# Antibody replacements at the surface of YcgR

How can an antibody cover exposed hydrocarbon without stranding the polar groups beside it? That is the problem posed by this site on YcgR, a c-di-GMP-binding flagellar brake protein from Marinobacter, where leucines and methionines lie among charged side chains and backbone hydrogen-bonding groups.

Target sequence: MQVNAGIQITDSSGETFTGTCIDLSATGMQLLVDRPMEVGATLSTRMDSADAQVAALETECEVMRCQQQDDGYLLGVNITRLAQ

Starting antibody Fv: VH: EVQLQQSGPELVQPGASVKISCKTSGYTFTRLIIHWVKQSHGKSLEWIGGIIPLYGLASYKQSFKDKATLTVDKSSSTAYMELNSLTSEDSAVYYCATDGLLYWGQGTLVTVSA VL: DILLTQSPAILSVSPGERVSFSCRASQSIGRNLHWFQQRINGSPRLLIEYANRLQSGIPSRFSGSGSGTDFTLTINSVESEDIADYYCQQHNVYGITFGSGTKLEIK

Co-folded model of the target and the binder:
């Protein structure tokens, strides 16, 4: 599913930044970010629901690929666990 | 604490459809991702697909796109898988799982008989 | 697609023996290789995630190793409750794949 929505990303050092979730599936995401990330790096993500009564989707992910684009870096990440 | 309770065994005729339920507890349902796995007699495990209840977003392995339909009912915290146009090839145990593949349902035996 | 090849199909060992299960990936998957146990009439049970991270509640006689394409699950002293099928599994952005399994028998 193409989402093209803002997503909050926290890296393994605890630094939080914003990217764009281009595409979402039950197994992974494509993320557009402003920095390169190593294959194998772990990320926590948060995508808020438009309905404030419904919890945000929070996941643990691992970077599977990182491809430089004209306007940033396109990450393919797999969704490994649910963040709780 | 986290539990996935699946519906009971199904004996169905070829060409029919069956709908299997997976009721979840212990997590907030809209924060889950629920996967479905087929295990044919003879032990292979095959991922069928997964669903994100928050969005109603289903993703399928290509070979199951025309066979399986994944849905949810948020009000009952229940995920469903419907299998259509059943053949003997569809006879298997079907599992739901969540939190990656950490928590599993008990499995639902589907037997397609002539 | 990623293929996971498990060998051998059957392992027969005596109680107390050390046993190792092999899983080979068709291309490098880093450490994205997980191990499951399935006893007769049971659901799969996660043992090891990310090649070597033992799940909570799993006995310490289980361990995992490997990266890239070659992975090993080891039971350092087999007990009768370990009679089961063992599967390796990988997860990528396109989906989830299981190996064909190795059956552990106790002589």
């Amino acid at each position: 599913m193409q989402v093209n929505a803002g997503i909050q990303i926290t890296d393994s050092s605890g630094e939080t930044f914003t990217g764009t979730c281009i595409d979402l599936s039950a197994t992974g995401m494509q993320l557009l970010v402003d920095r390169p990330m190593e294959v194998g790096a772990t990320l926590s993500t948060r995508m808020d629901s438009a309905d404030a009564q419904v919890a945000a989707l929070e996941t643990e992910c691992e970077v599977m690929r990182c491809q430089q684009q004209d306007d940033g870096y396109l990450l393919g990440v797999n969704i490994t666990r649910l963040a709780q | 604490e986290v539990q996935l309770q699946q519906s009971g065994p199904e004996l169905v005729q070829p060409g029919a459809s069956v709908k299997i339920s997976c009721k979840t507890s212990g997590y907030t349902f809209t924060r889950l991702i629920i996967h479905w796995v087929k295990q044919s007699h003879g032990k292979s495990l095959e991922w069928i697909g997964g669903i994100i209840p928050l969005y109603g977003l289903a993703s399928y392995k290509q070979s199951f796109k025309d066979k399986a339909t994944l849905t949810v009912d948020k009000s009952s915290s229940t995920a469903y898988m419907e299998l259509n146009s059943l053949t003997s090839e569809d006879s298997a145990v079907y599992y739901c799982a969540t939190d990656g593949l950490l928590y599993w349902g008990q499995g639902t035996l589907v037997t397609v008989s002539a | 697609d990623i293929l996971l090849t498990q060998s051998p199909a059957i392992l027969s060992v005596s109680p107390g023996e050390r046993v190792s299960f092999s899983c080979r990936a068709s291309q490098s998957i880093g450490r994205n290789l997980h191990w499951f146990q399935q006893r007769i009439n049971g659901s799969p049970r996660l043992l090891i995630e990310y090649a070597n991270r033992l799940q909570s509640g799993i006995p310490s006689r289980f361990s995992g190793s490997g990266s890239g394409t070659d992975f090993t699950l080891t039971i350092n002293s087999v007990e009768s409750e370990d009679i089961a099928d063992y599967y390796c599994q990988q997860h990528n952005v396109y989906g989830i794949t299981f190996g064909s399994g190795t059956k552990l028998e106790i002589k």

All structures and outcomes here are computed predictions, untested by experiment. Numbering is sequential along each chain rather than by an antibody scheme. Binder residues are marked heavy-chain or light-chain, and unmarked residues belong to the target. Each variant is compared with the baseline, the best design so far.

## Heavy-chain p.Arg31His and p.Gly50Leu

Heavy-chain Arg31, in CDR-H1, grazes Leu82, Ala83 and Gln84, while heavy-chain Gly50, in CDR-H2, brushes Ala26. After these replacements, does predicted binding go down?

Result: Yes, sharply. No reliable pose emerges. Leucine may crowd a space that suits glycine, but the two effects cannot be separated.

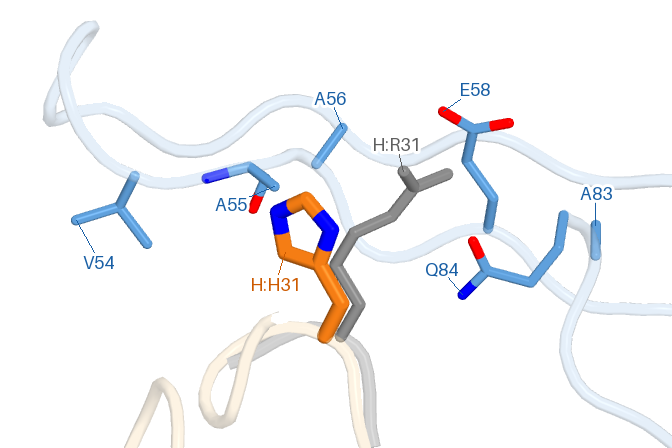
Heavy-chain p.Arg31His is laid onto the earlier pose near Val54, Ala83 and Gln84, with the old side chain gray, the new one orange and target residues blue. In every panel, a dashed line is a polar contact in that particular model; the text goes by what most predictions agree on, which may be fewer bonds.

## Heavy-chain p.Arg31Leu and p.Asp99Leu

Heavy-chain Arg31 skims Leu82 through Gln84, and heavy-chain Asp99, in CDR-H3, forms a salt bridge with Arg81. Do leucines here strengthen predicted binding?

Result: No, it stays about the same. Heavy-chain Leu31 packs against Leu82, Ala83 and Gln84, while heavy-chain Leu99 finds no lasting partner. Added packing may offset the lost salt bridge.

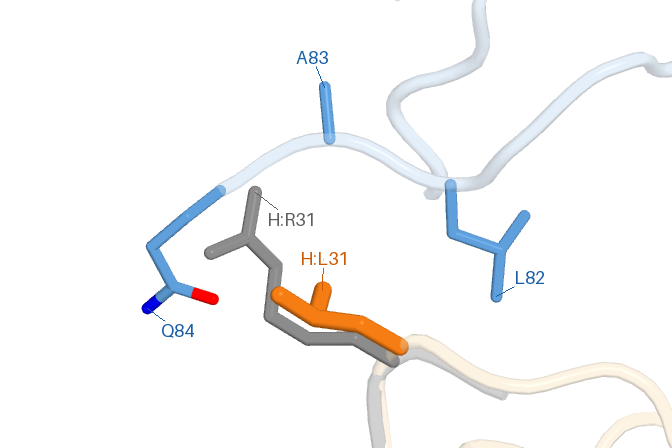
Heavy-chain p.Arg31Leu appears beside Leu82, Ala83 and Gln84, with the old binder laid onto the new pose.

## Heavy-chain p.Tyr27Lys and p.Gly100Tyr

Heavy-chain Tyr27 rests on Leu82, and heavy-chain Gly100 just reaches Thr80. Is this variant expected to hold the target as well as before?

Result: Yes, about as well. The lysine meets Gln84 and the new tyrosine covers Thr80, apparently an even trade.

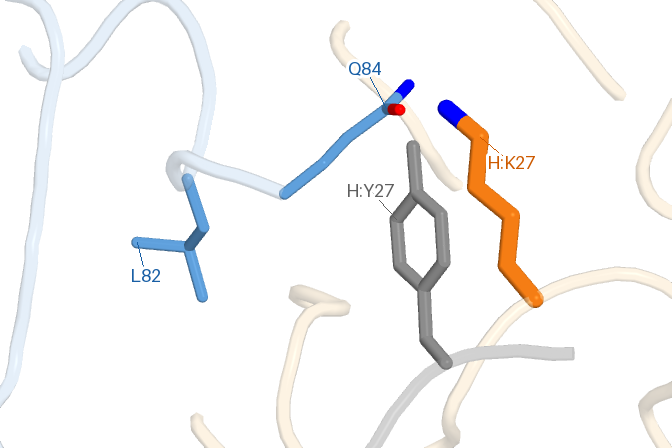
Heavy-chain p.Tyr27Lys is shown with Leu82 and Gln84.

## Heavy-chain p.Tyr55Leu and light-chain p.His91Met

Heavy-chain Tyr55 contacts Leu24, Met47 and Leu57. Light-chain His91, in CDR-L3, lies against Thr27 and hydrogen-bonds to its backbone, while its own backbone bonds to Asn78. How is predicted recognition affected?

Result: It improves, and this variant becomes the baseline. The leucine keeps only Leu57. The methionine packs against Thr27 and Asn78, retaining the bond to Asn78. Elsewhere, heavy-chain Tyr27 bonds to Arg81, and heavy-chain Arg31 pairs backbones with Leu82. Flexible methionine may let the interface settle better, though either replacement could be responsible.

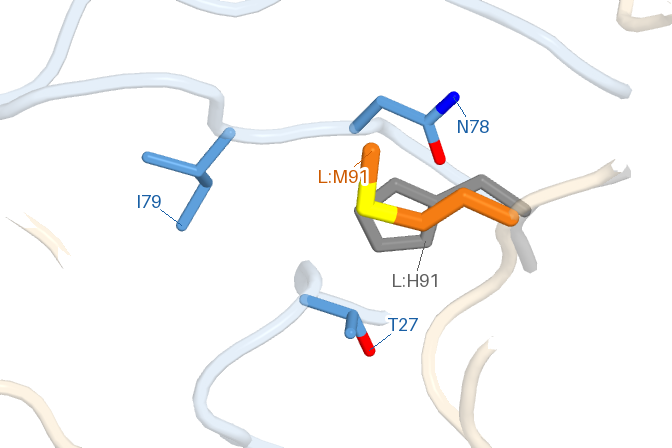
Light-chain p.His91Met appears among Thr27, Asn78 and Ile79, with the old binder laid onto the new pose.

## Heavy-chain p.Gly50Gln and p.Asp99Glu, light-chain p.Tyr94Phe

Heavy-chain Gly50 brushes Ala26, heavy-chain Asp99 pairs with Arg81, and light-chain Tyr94 hydrogen-bonds to Gln30. Does modelled binding fall?

Result: Yes, it falls. Glutamine bonds to the Ala26 backbone and packs against Ala26 and Thr27, but glutamate misses Arg81 and phenylalanine lacks the hydroxyl for Gln30. The new CDR-H1 hydrogen bonds also vanish, suggesting that the added bulk shifts the fit.

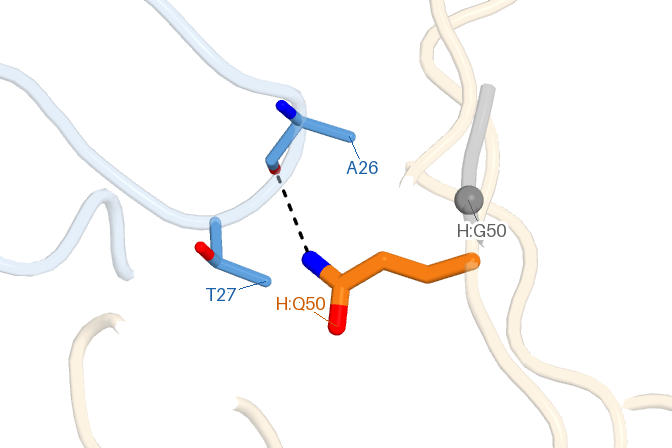
Heavy-chain p.Gly50Gln is shown beside Ala26 and Thr27.

## Heavy-chain p.Thr30Val and p.Ser59Pro, light-chain p.Gly95Ser

Heavy-chain Thr30 grazes Leu82, heavy-chain Ser59 hydrogen-bonds to the Ala26 backbone, and light-chain Gly95 skims Thr27. Do these replacements strengthen predicted binding?

Result: No, it weakens greatly, leaving no dependable pose. Proline cannot supply serine's hydrogen bond, which is one plausible cause.

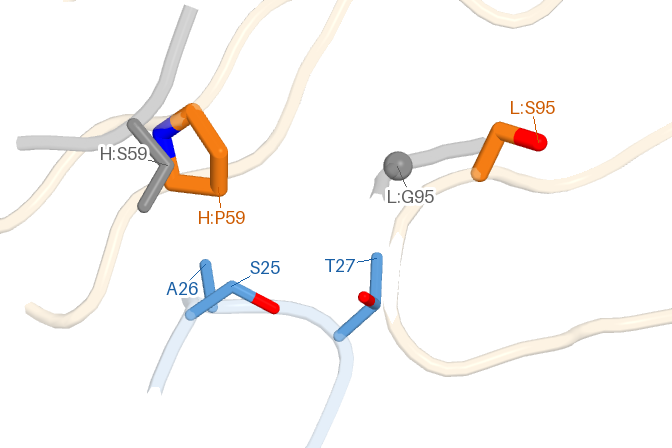
Heavy-chain p.Ser59Pro and light-chain p.Gly95Ser are shown around Ser25, Ala26 and Thr27.

## Heavy-chain p.Leu54Ile and p.Ser59Ile, light-chain p.Tyr94Phe

Heavy-chain Leu54 lies against Leu82, heavy-chain Ser59 bonds to Ala26, and light-chain Tyr94 bonds to Gln30. Does the modelled variant hold on as well?

Result: No, far less well. Heavy-chain Ile54 only grazes the target, heavy-chain Ile59 leans on Ser25, and both hydrogen bonds disappear. A second large loss involving heavy-chain Ser59 suggests that its small hydroxyl side chain matters.

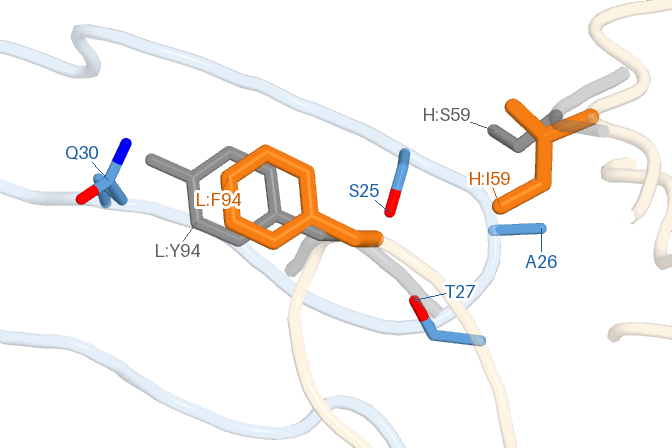
Heavy-chain p.Ser59Ile and light-chain p.Tyr94Phe appear with Ser25, Ala26, Thr27 and Gln30.

## Heavy-chain p.Arg31Leu and p.Asp99Leu on the current baseline

Heavy-chain Arg31 now pairs backbones with Leu82 and contacts Gln84, while heavy-chain Asp99 still bridges to Arg81. What happens to predicted recognition?

Result: It looks essentially the same. Heavy-chain Leu31 covers Leu82 and Gln84. Both heavy-chain Leu99 and heavy-chain Tyr27 lose hold of Arg81, so that arginine seems a dispensable partner.

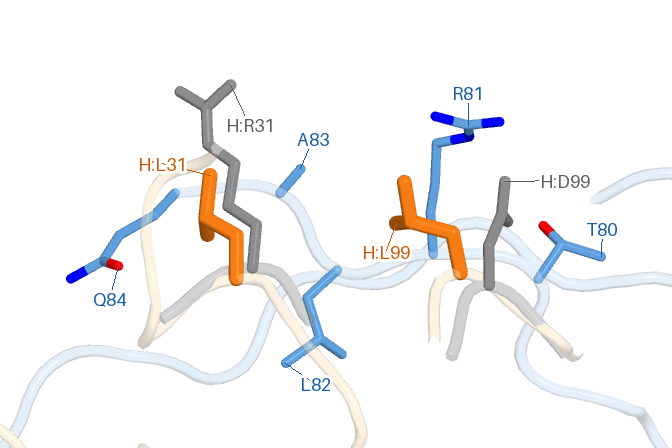
Heavy-chain p.Arg31Leu and p.Asp99Leu are shown along Thr80 through Gln84.

## Heavy-chain p.Thr30Phe, light-chain p.Arg53Gly and p.Gly95Asn

Heavy-chain Thr30 and light-chain Gly95 lightly touch Leu82 and Thr27, respectively. Light-chain Arg53, in CDR-L2, forms a salt bridge with Glu62. Does predicted binding drop?

Result: Yes, it drops. Phenylalanine and asparagine add no firm contact, and glycine abandons Glu62. Losing that charge pair may contribute, though CDR-H1 also loses hydrogen bonds.

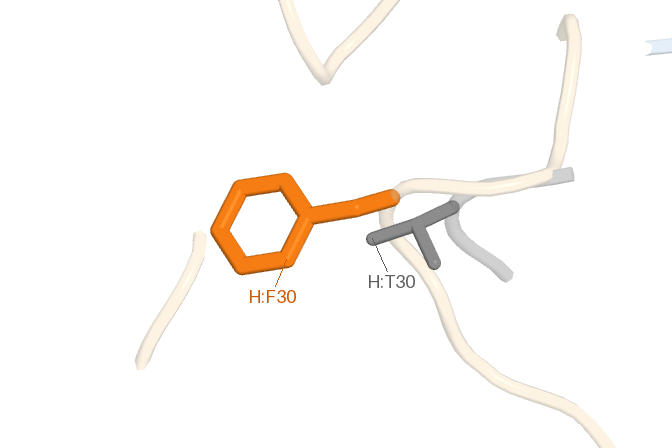
Heavy-chain p.Thr30Phe is shown with no target residue near enough to draw.

## Heavy-chain p.Tyr27Trp and p.Asp99Pro

Heavy-chain Tyr27 and heavy-chain Asp99 both pack against Arg81, through a hydrogen bond and a salt bridge, respectively. Does this pair strengthen computed binding?

Result: No, it gets weaker. Tryptophan merely brushes Gln84, and proline skims Thr80 and Arg81. Since losing these Arg81 contacts is tolerated with the leucine pair, ring bulk or loop strain is a likelier cause.

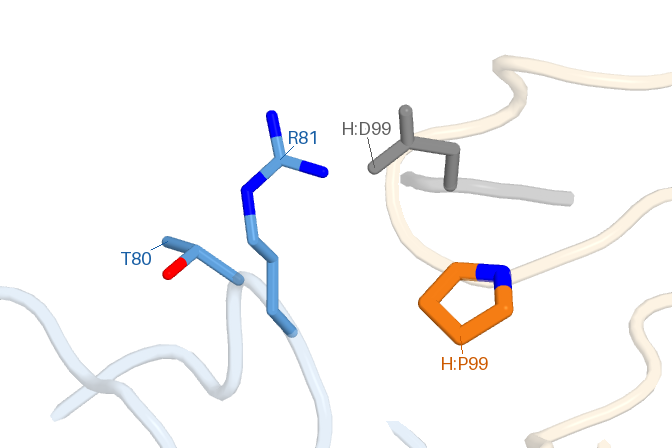
Heavy-chain p.Asp99Pro is shown beside Thr80 and Arg81.

## Heavy-chain p.Arg31Leu and p.Gly100Thr, light-chain p.Val93Glu

Heavy-chain Arg31 meets Leu82 and Gln84, and heavy-chain Gly100 grazes Thr80. Light-chain Val93 covers Gly28, Met29 and Gln30, its backbone bonding to Ser25 and Thr27. Is the variant predicted to hold on as well?

Result: Yes, and even better, so it becomes the baseline. Leucine packs against Leu82 and Gln84, and threonine against Thr80. Glutamate keeps the backbone bonds and adds a salt bridge with Arg65. Matching that positive charge plausibly helps, although no replacement is tested alone.

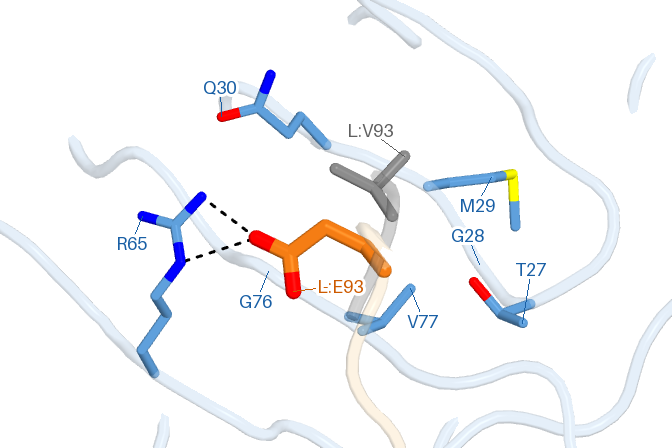
Light-chain p.Val93Glu is shown with Thr27, Gly28, Gln30, Arg65 and Gly76.

## Light-chain p.Asn32His and p.Asn92Asp

Light-chain Asn32, in CDR-L1, rests on Met64, and the backbone of light-chain Asn92 bonds to Thr27. How does modelled recognition respond?

Result: It improves, giving a new baseline. Histidine packs against Glu62 and Met64 and hydrogen-bonds to Glu62. Aspartate keeps the Thr27 bond, touches Met64 and forms another salt bridge with Arg65. The pair appears to complement this strand's neighbouring opposite charges.

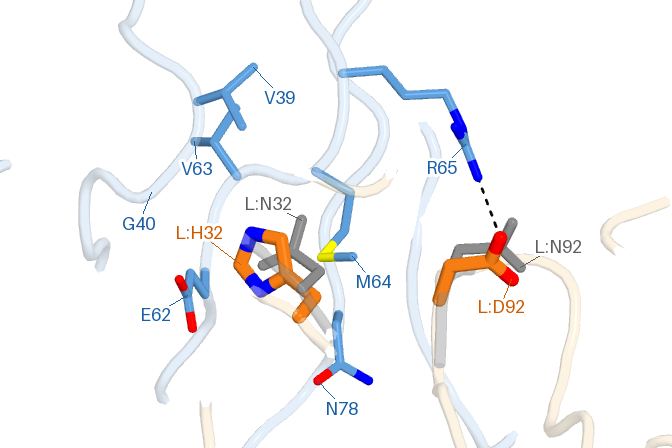
Light-chain p.Asn32His and p.Asn92Asp face Glu62, Met64 and Arg65.

## Heavy-chain p.Leu54Pro and light-chain p.Gly30Asn

Heavy-chain Leu54 now only skims Ala55, Ala56 and Leu57, and light-chain Gly30 has no regular partner. Does predicted binding decline?

Result: No, it stays level. Proline grazes Leu82 and asparagine meets Val39, while heavy-chain Leu55 loses Leu57. These peripheral changes may cancel.

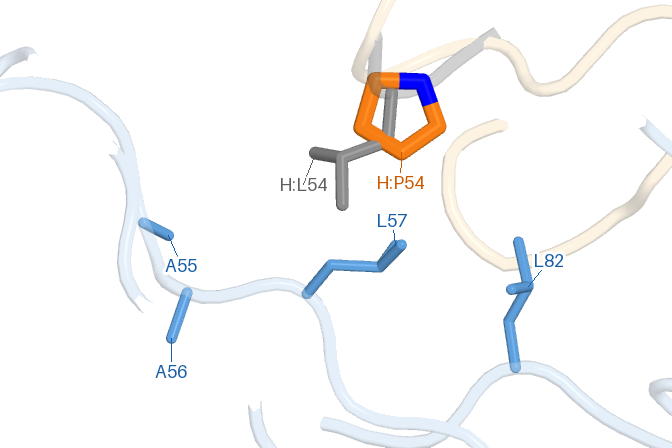
Heavy-chain p.Leu54Pro appears with Ala55, Ala56, Leu57 and Leu82.

## Heavy-chain p.Leu32Thr, p.Ile33Val and p.Ile52Lys

Heavy-chain Leu32 brushes Leu82, heavy-chain Ile33 packs against Ala26 and Leu82, and heavy-chain Ile52 against Ala26. Do the replacements strengthen predicted binding?

Result: No, it becomes much weaker, with no trustworthy pose. Trimming hydrocarbon while placing a charge beside Ala26 probably disrupts a nonpolar cluster.

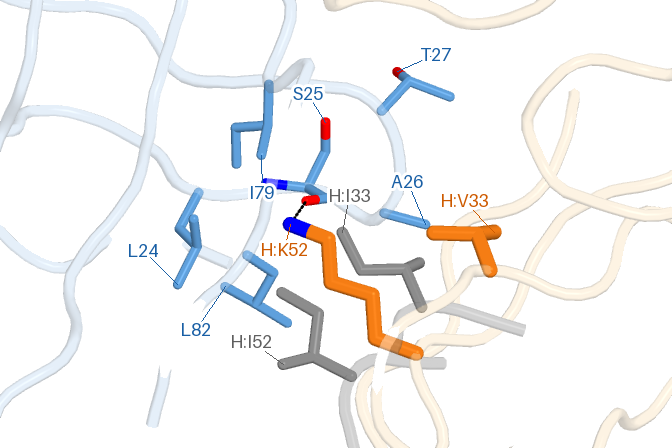
Heavy-chain p.Ile52Lys and p.Ile33Val are shown near Leu24, Ala26, Ile79 and Leu82.

## Heavy-chain p.Asp99Leu and p.Leu102Asp, light-chain p.Tyr94His

Heavy-chain Asp99 now merely grazes Thr80 and Arg81, heavy-chain Leu102 makes no lasting contact, and light-chain Tyr94 lies against Arg65. Is the variant expected to hold on as well?

Result: Yes, about as well. The new leucine meets Thr80, aspartate stays clear of the target, and histidine only brushes it. These positions seem to bear little load here.

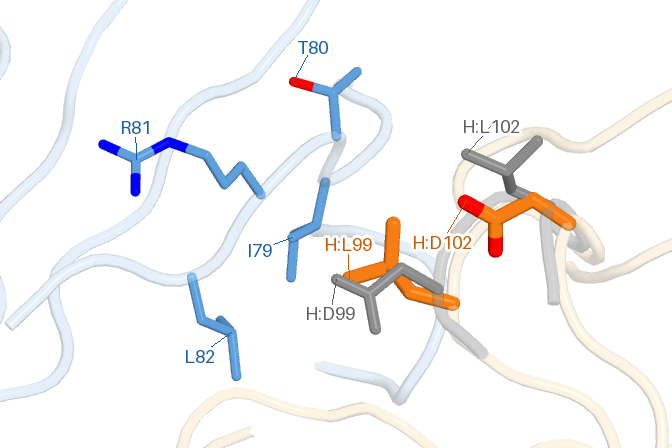
Heavy-chain p.Asp99Leu and p.Leu102Asp appear with Ile79 through Leu82.

## Light-chain p.His32Asn, p.Met91Gln and p.Tyr94Phe

Light-chain His32 engages Glu62 and Met64, light-chain Met91 covers Thr27 and Asn78, and light-chain Tyr94 rests on Arg65. What is the effect on computed recognition?

Result: It is essentially unchanged. Asparagine still bonds to Glu62, and phenylalanine packs against Gln30. Glutamine preserves the packing and bonds to Asn78 and the backbones of Thr27 and Ile79. Those bonds may only repay the cost of removing water from its amide.

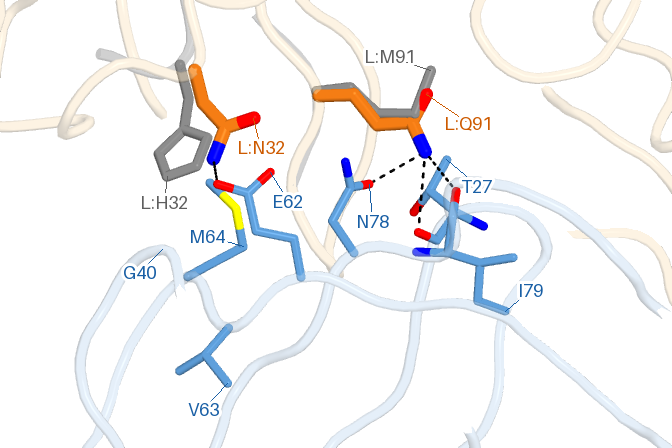
Light-chain p.Met91Gln and p.His32Asn are shown with Thr27, Glu62, Met64, Asn78 and Ile79.

## Heavy-chain p.Pro53Val, p.Leu54Pro and p.Asp99Thr

Heavy-chain Pro53 has no steady partner, heavy-chain Leu54 skims Ala55 through Leu57, and heavy-chain Asp99 grazes Thr80 and Arg81. Does predicted binding go down?

Result: No, it goes up, and this variant becomes the baseline. Valine has no steady contact and threonine only light ones, but heavy-chain Pro54 packs against Leu82. Heavy-chain Leu31 gains Ala83, and heavy-chain Ile52 gains Leu24. The earlier variant containing heavy-chain p.Leu54Pro is neutral, so the gain may need the accompanying replacements, perhaps through a reshaped CDR-H2.

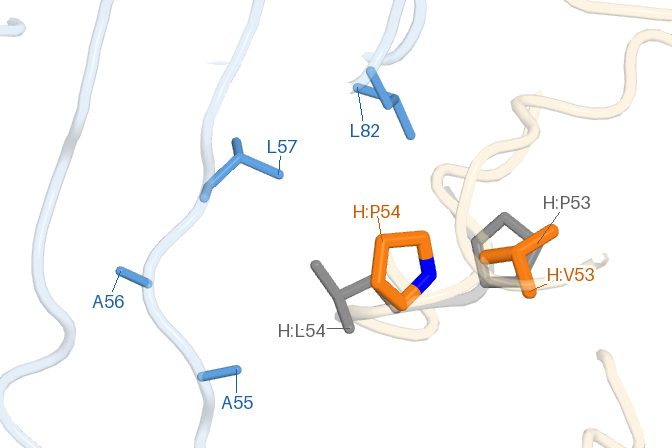
Heavy-chain p.Leu54Pro and p.Pro53Val appear with Ala55, Ala56, Leu57 and Leu82.

## Heavy-chain p.Ile33Phe and p.Gly50Leu

Heavy-chain Ile33 packs against Ala26, Ile79 and Leu82, and heavy-chain Gly50 brushes Ala26. Do larger side chains strengthen predicted binding?

Result: No, it weakens severely, and no convincing pose remains. Every variant enlarging heavy-chain Gly50 fares worse, which suggests little spare room beside Ala26.

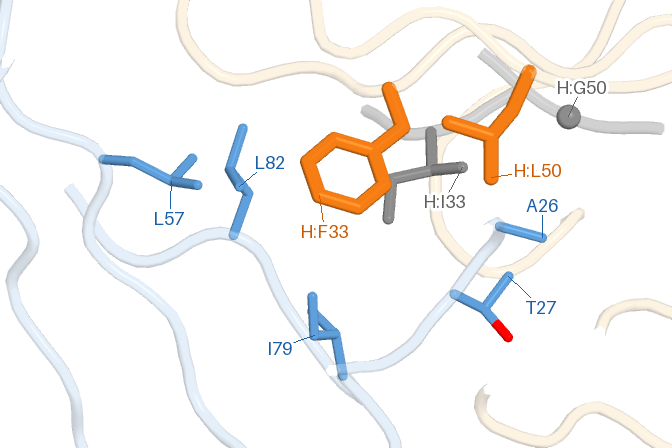
Heavy-chain p.Ile33Phe and p.Gly50Leu are shown with Ala26, Thr27, Ile79 and Leu82.

## The best design and what the target wants

The best design carries heavy-chain p.Arg31Leu, p.Pro53Val, p.Leu54Pro, p.Tyr55Leu, p.Asp99Thr and p.Gly100Thr, with light-chain p.Asn32His, p.His91Met, p.Asn92Asp and p.Val93Glu. Its predicted binding is far better than the start's, and its interface is modelled with confidence.

Final sequence: VH: EVQLQQSGPELVQPGASVKISCKTSGYTFTLLIIHWVKQSHGKSLEWIGGIIVPLGLASYKQSFKDKATLTVDKSSSTAYMELNSLTSEDSAVYYCATTTLLYWGQGTLVTVSA VL: DILLTQSPAILSVSPGERVSFSCRASQSIGRHLHWFQQRINGSPRLLIEYANRLQSGIPSRFSGSGSGTDFTLTINSVESEDIADYYCQQMDEYGITFGSGTKLEIK

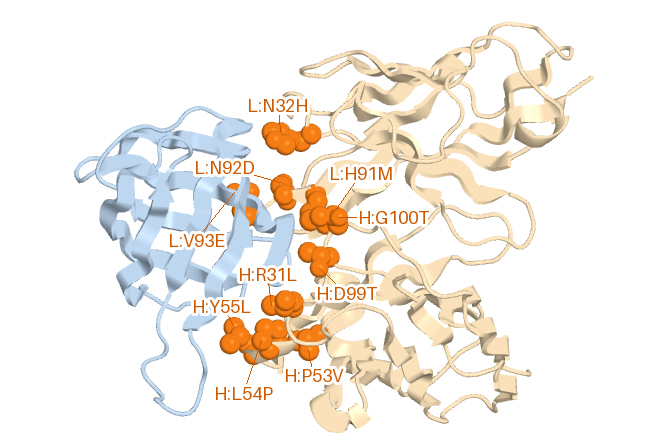
The whole final complex shows the target in pale blue, the binder in pale orange and side chains differing from the start as orange spheres.

The predictions favor a nonpolar heavy-chain face over Leu24, Ala26, Leu57, Ile79 and Leu82, built from heavy-chain Leu31, Ile33, Ile52, Pro54, Leu55 and Leu57. Beside Ala26, they favor tiny heavy-chain Gly50 and hydrogen-bonding heavy-chain Ser59.

In the light chain, they favor acidic side chains at 92 and 93 facing Arg65, with the backbone there bonding to Ser25 and Thr27. Glu62 suits donors and positive charge, supplied by light-chain Arg31, His32 and Tyr50. Light-chain position 91 accepts methionine or glutamine against Thr27 and Asn78. A salt bridge to Arg81 appears optional.

Although these lessons come from combined replacements, the predictions argue against enlarging heavy-chain Gly50, removing the hydroxyl of heavy-chain Ser59, resizing heavy-chain Ile33 or putting a charge at heavy-chain position 52.